Side-chain requirements of a minibinder for a YwqK family antitoxin

The starting design is a 64-residue minibinder with three helices, modelled against a bacterial YwqK family antitoxin. Its third helix lies across the target's strands, and the acidic loop preceding that helix runs over the neighbouring surface. All structures and binding outcomes described here are computed predictions, not measurements.

Target sequence: MIRTIIKAMALIAICISSDQEIFFINHLVEKNGAYFRPITNEPVIGEVYRYFGHDRSNHSEFVGIIDHKGKNGTWTRWWENGNKKSKGSYVNSVRHGFWTEWKKDGNKYAEMLYKNGKIIQLKNCEKENCDEIMEQ

Starting binder: MTMEELVAEVIRLQEEEGLSRDEAIRAVAEEYGLKPIDPDDDDELPSMADFQLNLALTKAEAAQ

The two are predicted to dock like this:
């Protein structure tokens, strides 16, 4: 029984470690939309988070996933003050689908629909009312 | 300048100067002063002009 449990735990650990590593964008170098470790310059593959202040365990937010084909899935960028900066999806490092950009004060700046990295619809929130959610 | 003239310059920068689509959009938006960068904002917020030129370029490409 103990040997079986240990084998199961080892297999789970191997699957977890072989799928993704966890990184904090606070310490990564960004070049042309790609991320690199600061000292080794190794490209990043894994889950990316951002922390605020000095305590990673209490104040972090998910940013996105980088796999072997690049940025994929929902990505969220954050201002230093903890407000959202941008949110949308990537397909192989190319923006696709609905994207929102926010100003530092928390108000929406733009809403866009991307197709294969090209904007096909744009709403300028500085000229139009984008406040579909007025939570104050 | 008209949006058509701005789009033509974006195309020129790509073809003649070798800029990527996004690089050319940003260069035209900055060069023609459609909206100055806010000096009180330390982070890189894409300008609205970049988004507007991207959309206009998409429409021009689709009209072919």

On the third helix, binder Met48, Phe51 and Leu55 cover a largely hydrophobic patch that includes target Tyr109, Met112, Ile119 and Leu122. Further along, binder Glu61 forms a salt bridge with target Lys118. Each round mutates the best design so far and is compared with it.

Round 1. Aspartate goes in place of Phe51, which rests on target Glu101, Tyr109, Ala110, Met112, Ile119 and Leu122, and glutamate in place of Asn54, which hydrogen-bonds to the backbone of target Ile119. The variant ranks far worse. It cannot be placed reliably on the target, probably because carboxylates are costly to bury against a mostly nonpolar surface.

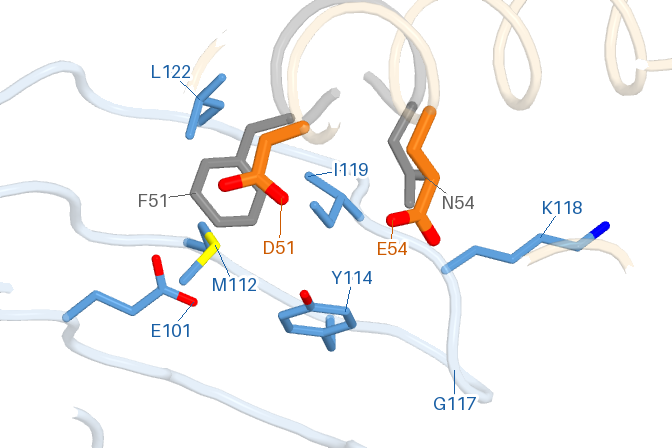
Aspartate at 51 and glutamate at 54 near target Glu101, Met112, Ile119 and Leu122, with old side chains gray, new ones orange and target residues blue. Only one of the repeated predictions is pictured each time, with dashes for its possible hydrogen bonds; the text goes by what most predictions agree on, which may be fewer bonds.

Round 2. Threonine is tried in place of Ile11, a first-helix residue with no lasting target contact. This ranks better and is carried forward. Thr11 also stays clear of the target, so the contacts do not explain the gain.

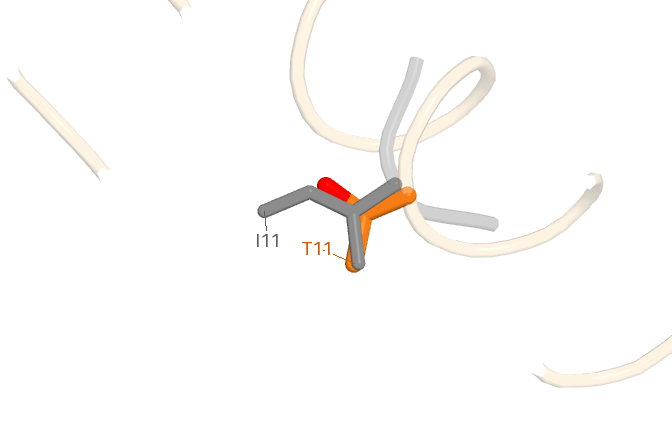
Threonine in place of Ile11, with no target residue near enough to draw.

Round 3. Arg21, on the second helix, lies against target Lys118 despite their shared positive charge. With histidine in its place, the design ranks far worse. No dependable binding mode emerges, which suggests that arginine supplies something more valuable than relief from that repulsion.

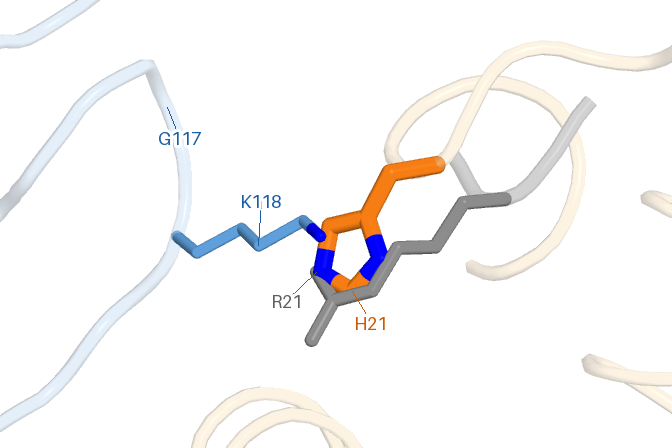
Histidine in place of Arg21, beside target Gly117 and Lys118.

Round 4. Isoleucine stands in place of Leu55, which contacts target Ile119 and Ile120. The result ranks worse. Ile55 keeps Ile119 but trades Ile120 for Gln121 and Leu122, while binder Arg21 leaves target Lys118 and the loop's contacts rearrange. Branching closer to the backbone may change how the helix sits, even with hydrophobicity preserved.

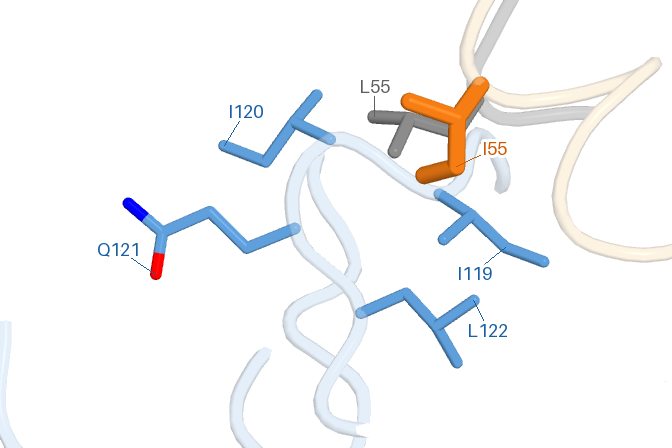
Isoleucine in place of Leu55, with target Ile119, Ile120, Gln121 and Leu122.

Round 5. Lysine is introduced in place of Arg21, the neighbour of target Lys118, and aspartate in place of Leu55, which covers target Ile119 and Ile120. Together they rank far worse. The binder's position becomes uncertain. A charge against the isoleucines is a plausible cause, although the lysine may also contribute.

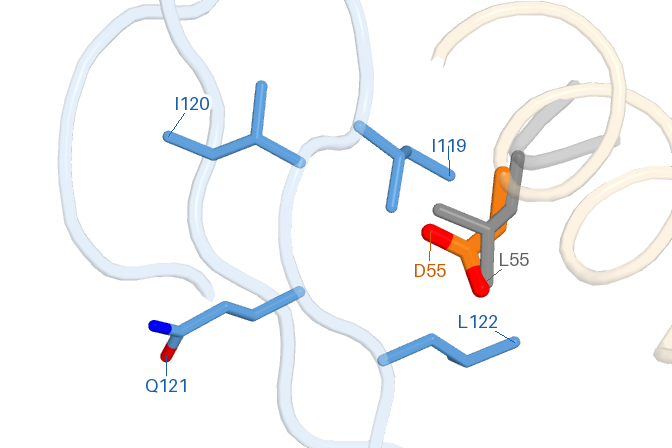
Aspartate in place of Leu55, with target Ile119, Ile120 and Leu122.

Round 6. Ser47, just before the third helix, only grazes target Tyr109. Tryptophan in its place ranks far worse. The prediction settles on no clear arrangement, perhaps because the large indole cannot fit where the loop turns into the helix.

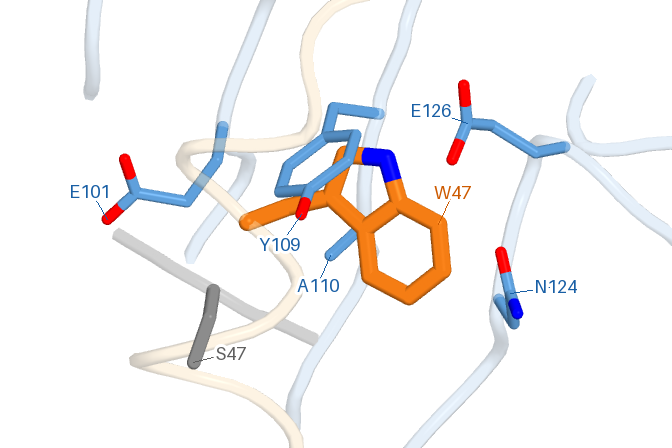
Tryptophan in place of Ser47, overlaid on the earlier pose near target Glu101, Tyr109 and Asn124.

Round 7. The loop receives methionine in place of Leu34 and proline in place of Ile37, neither of which consistently meets the target. The pair ranks better, and both mutations are kept. The new residues make no persistent contact either. Proline might stiffen the loop in a useful shape, but its effect cannot be separated from that of methionine.

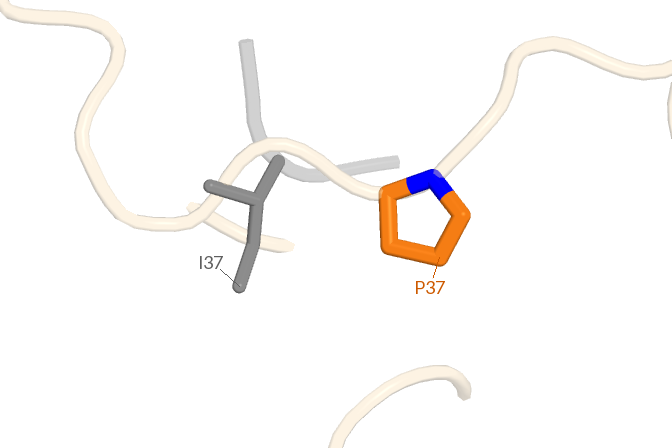
Proline in place of Ile37, with no target residue within drawing range.

Round 8. Asparagine goes in place of Met48, which lies on target Tyr109, Leu122 and Asn124 and makes a backbone hydrogen bond to Tyr109. Methionine goes in place of Asn54, the partner of the target's Ile119 backbone. The design ranks far worse. No trustworthy complex is predicted, plausibly because one site loses nonpolar bulk and the other a hydrogen-bonding amide.

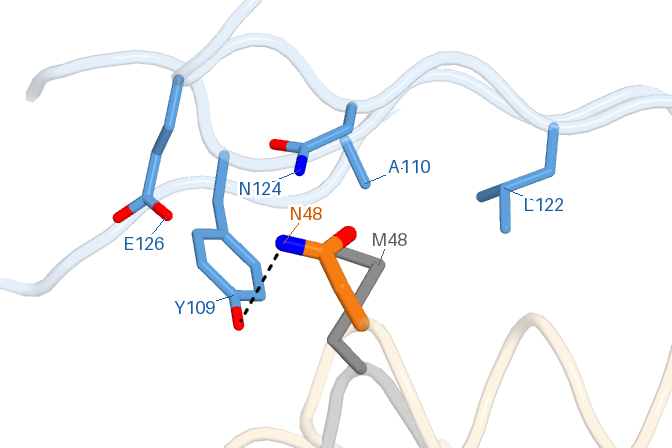
Asparagine in place of Met48, near target Tyr109, Leu122 and Asn124.

Round 9. Asp40 now sits near the like-charged target Glu30, forms a salt bridge with Lys71 and makes a backbone hydrogen bond to Arg77. Leu45 nestles against target Trp79, Lys103 and Tyr109. Glutamine in place of Asp40 and alanine in place of Leu45 rank far worse. Gln40 merely brushes Glu30, Ala45 has no regular partner, and binder Pro46 loses its backbone hydrogen bond to target Tyr109. The loop appears to have lost its anchorage.

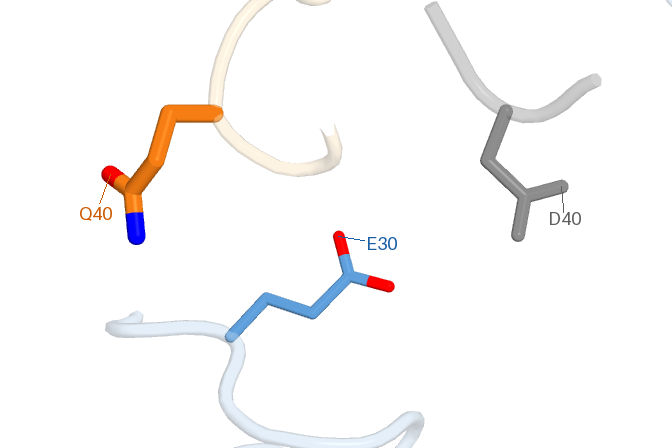
Glutamine in place of Asp40 near target Glu30, with the old binder overlaid on the new pose.

Round 10. Threonine is put in place of Arg21, beside target Lys118, and valine in place of Asp41, which makes a backbone hydrogen bond to target Lys85. This combination ranks far worse. Thr21 no longer holds a target contact, and Val41 only skims target Arg50. Either lost interaction could be responsible.

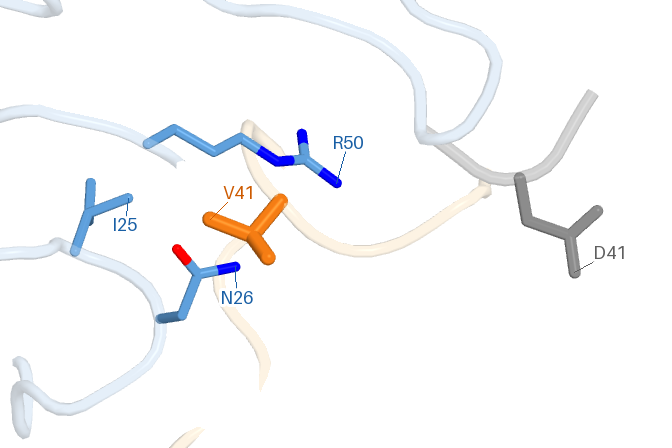
Valine in place of Asp41 near target Ile25, Asn26 and Arg50, with the old binder overlaid on the new pose.

Round 11. Aspartate comes in place of Glu44, which has a backbone hydrogen bond to target Lys85. Serine comes in place of Thr58, which contacts target Ile119 and Ile120 and hydrogen-bonds to the Ile119 backbone. The shortened pair ranks far worse. Asp44 forms a salt bridge with Lys85 instead, while Ser58 keeps its hydrogen bond but loses the nonpolar contacts. Threonine's methyl group may therefore matter, though it is not tested alone.

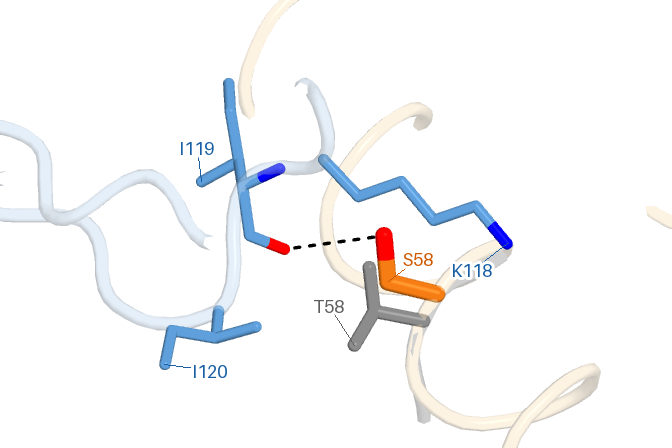
Serine in place of Thr58, beside target Lys118, Ile119 and Ile120.

Round 12. Aspartate is placed at the positions of both Pro39 and Glu44, each of which makes a backbone hydrogen bond to target Lys85. The variant ranks worse. The binder shifts, leaving Asp39 just at the edge of target Lys104 and Asp44 without a stable partner. Binder Leu45 moves from target Lys103 and Tyr109 to Lys85, and Pro46 loses its bond to Tyr109. Loop geometry seems to count for more than added negative charge.

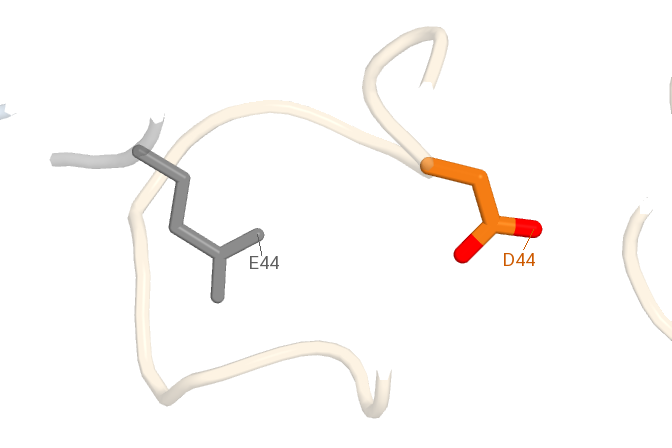
Aspartate in place of Glu44, with the old binder overlaid on the new pose and no target residue close enough to show.

Round 13. Phenylalanine is tested in place of Pro46, whose backbone hydrogen-bonds to target Tyr109. It ranks worse. In a shifted pose, Phe46 reaches target Arg95, but the hydrogen bond disappears and binder Leu45 leaves target Lys103 and Tyr109. Proline's constrained backbone probably helps to aim its neighbour.

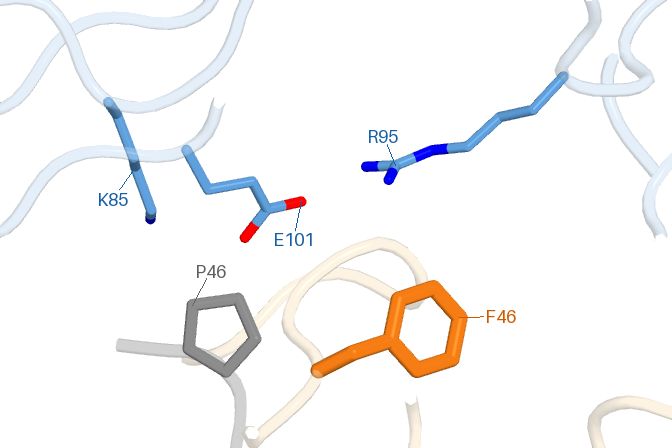
Phenylalanine in place of Pro46, with target Lys85, Arg95 and Glu101.

Round 14. Glutamate enters in place of Asp42, which forms salt bridges with target Arg50 and Arg77, and aspartate in place of Ser47, in slight contact with target Tyr109. The design ranks better and becomes the best design so far. Glu42 exchanges those salt bridges for a backbone hydrogen bond to target Lys85, and Asp47 remains marginal to Tyr109. Binder Asp38 gains a salt bridge with target Arg95, though it also approaches the acidic Glu101. The loop may be better seated, or Asp47 may cap the third helix; neither mutation can be credited alone.

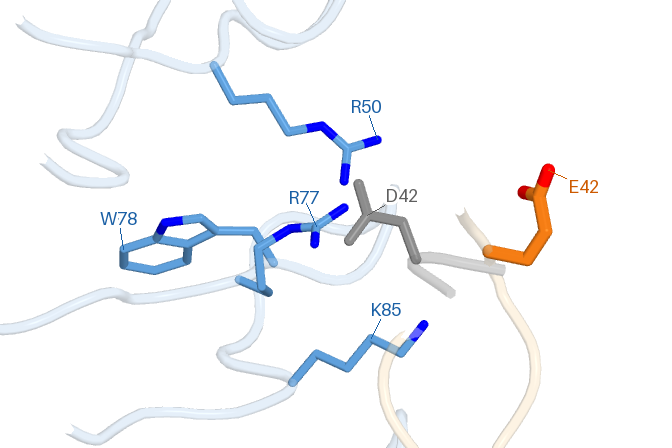
Glutamate in place of Asp42, near target Arg50, Arg77 and Lys85.

Round 15. Isoleucine goes in place of Phe51, central to the patch around target Tyr109, Met112 and Ile119, and phenylalanine in place of Gln52, now only lightly touching target Leu122 and Asn124. These mutations rank far worse. Ile51 retains just Met112 and Leu122, Phe52 leans on Leu122, and binder Pro37 and Asp38 lose contact with target Arg95. A ring next door apparently cannot replace the broad coverage at 51.

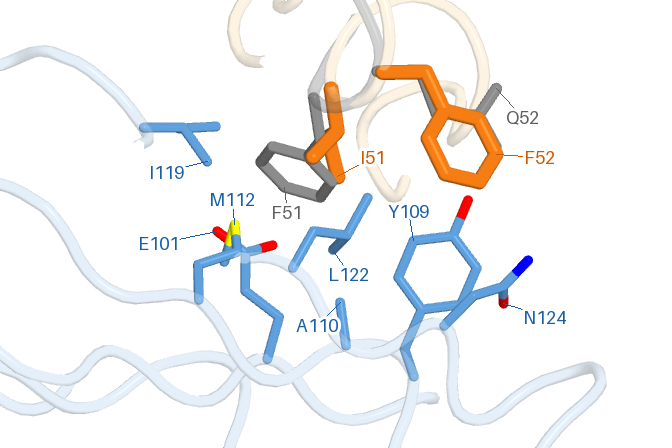
Isoleucine at 51 and phenylalanine at 52, with target Tyr109, Met112, Ile119 and Leu122.

Round 16. Lysine in place of Arg21, which rests against target Lys118, is now tried alone. The variant ranks far worse. The binder moves, Lys21 finds no steady partner, and the loop releases target Arg95. Since lysine keeps the charge, and histidine and threonine variants also fared poorly, arginine's reach and flat guanidinium group seem important, though the contacts do not show why.

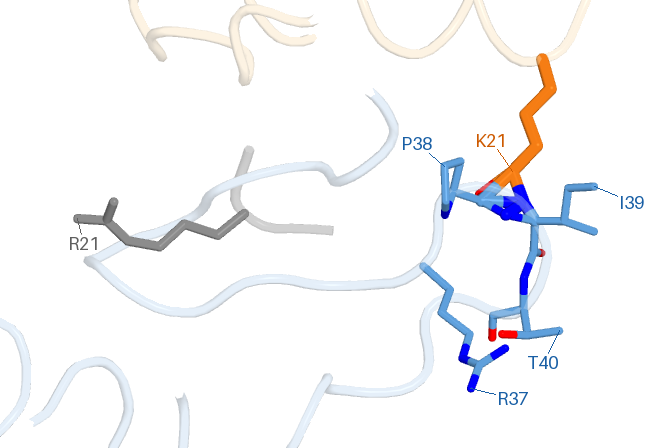
Lysine in place of Arg21 near target Arg37, Pro38, Ile39 and Thr40, with the old binder overlaid on the new pose.

Round 17. Lysine in place of Met48 and serine in place of Phe51 alter the residues that jointly cover target Tyr109 and Leu122. The outcome ranks far worse. Where the binder sits is no longer well defined, presumably because a charged chain and a small hydroxyl leave the hydrophobic patch poorly covered.

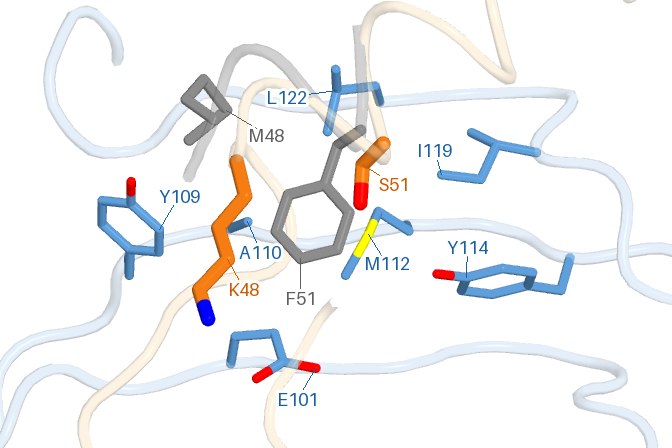
Lysine at 48 and serine at 51, overlaid on the earlier pose with target Tyr109, Met112, Ile119 and Leu122.

Round 18. Threonine is put in place of Glu42, with its backbone hydrogen bond to target Lys85, and tyrosine in place of Asn54, bonded to the backbone of target Ile119. The pair ranks far worse. Thr42 preserves its bond, whereas Tyr54 touches Ile119 without one. Binder Arg21 and Pro37 also leave target Lys118 and Arg95, respectively. As with glutamate and methionine at 54, losing the small amide is a likely but unisolated cause.

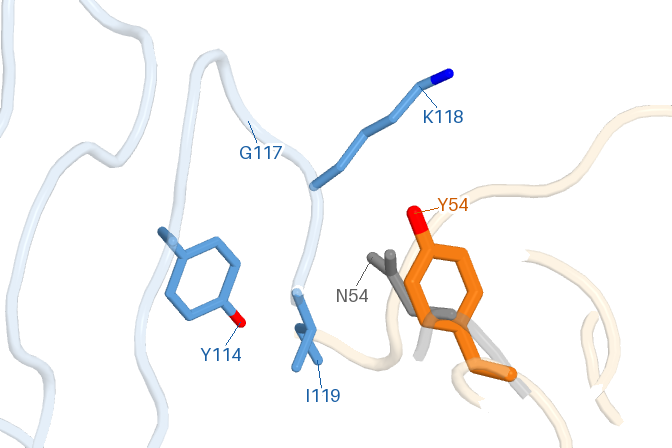
Tyrosine in place of Asn54, near target Tyr114, Lys118 and Ile119.

Round 19. Glutamine is tried in place of Leu45, which fits against target Trp79, Lys103 and Tyr109. This ranks far worse. Gln45 keeps the same neighbours, but binder Pro37 and Asp38 lose target Arg95. Together with the alanine variant, this suggests that the site needs both bulk and a nonpolar surface.

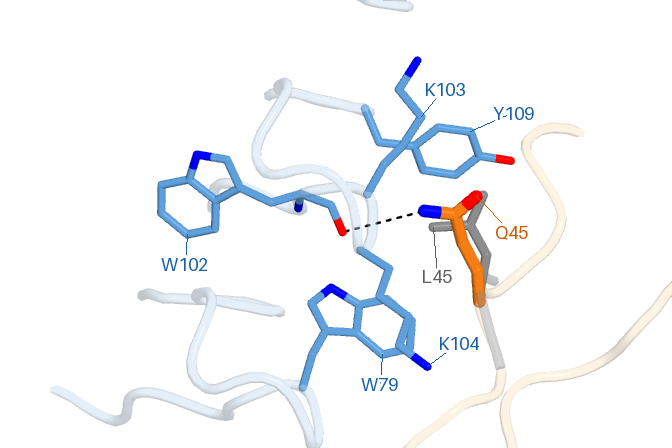
Glutamine in place of Leu45, with target Trp79, Lys103 and Tyr109.

The best design overall is that of round 14, carrying Thr11, Met34, Pro37, Glu42 and Asp47. It ranks far better than the start, and its interface is predicted with confidence.

Final binder: MTMEELVAEVTRLQEEEGLSRDEAIRAVAEEYGMKPPDPDDEDELPDMADFQLNLALTKAEAAQ

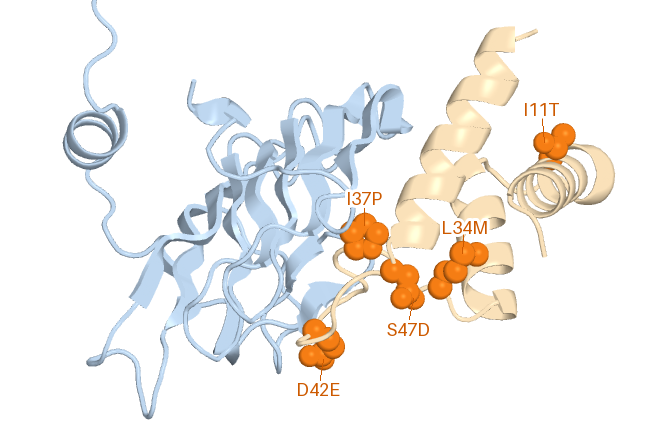
The final complex, with the target pale blue, the binder pale orange and side chains that differ from the start as orange spheres.

The predictions favor a binder that covers the target's strands with well-fitted nonpolar side chains: phenylalanine at 51 over Tyr109, Met112 and Ile119, methionine at 48 against Tyr109 and Leu122, and leucine at 55 against Ile119 and Ile120. The exposed backbone of target Ile119 appears to want small hydrogen-bonding partners, here Asn54 and Thr58. Beside target Lys118, the favored arrangement keeps Arg21 and the Glu61 salt bridge. Support for positions 48, 51, 54 and 58 comes only from paired mutations.

In the loop, the predictions favor Leu45 against target Trp79, Lys103 and Tyr109, followed by Pro46, with backbone hydrogen bonds to target Lys85 and an acidic residue reaching Arg95. They disfavor charged or small polar residues on the hydrophobic patch, a polar side chain at 45, large aromatics at 46 or 47, and even conservative replacements of Arg21 or Leu55. The favored changes lie in the first helix and the loop, and leave the main packing residues intact.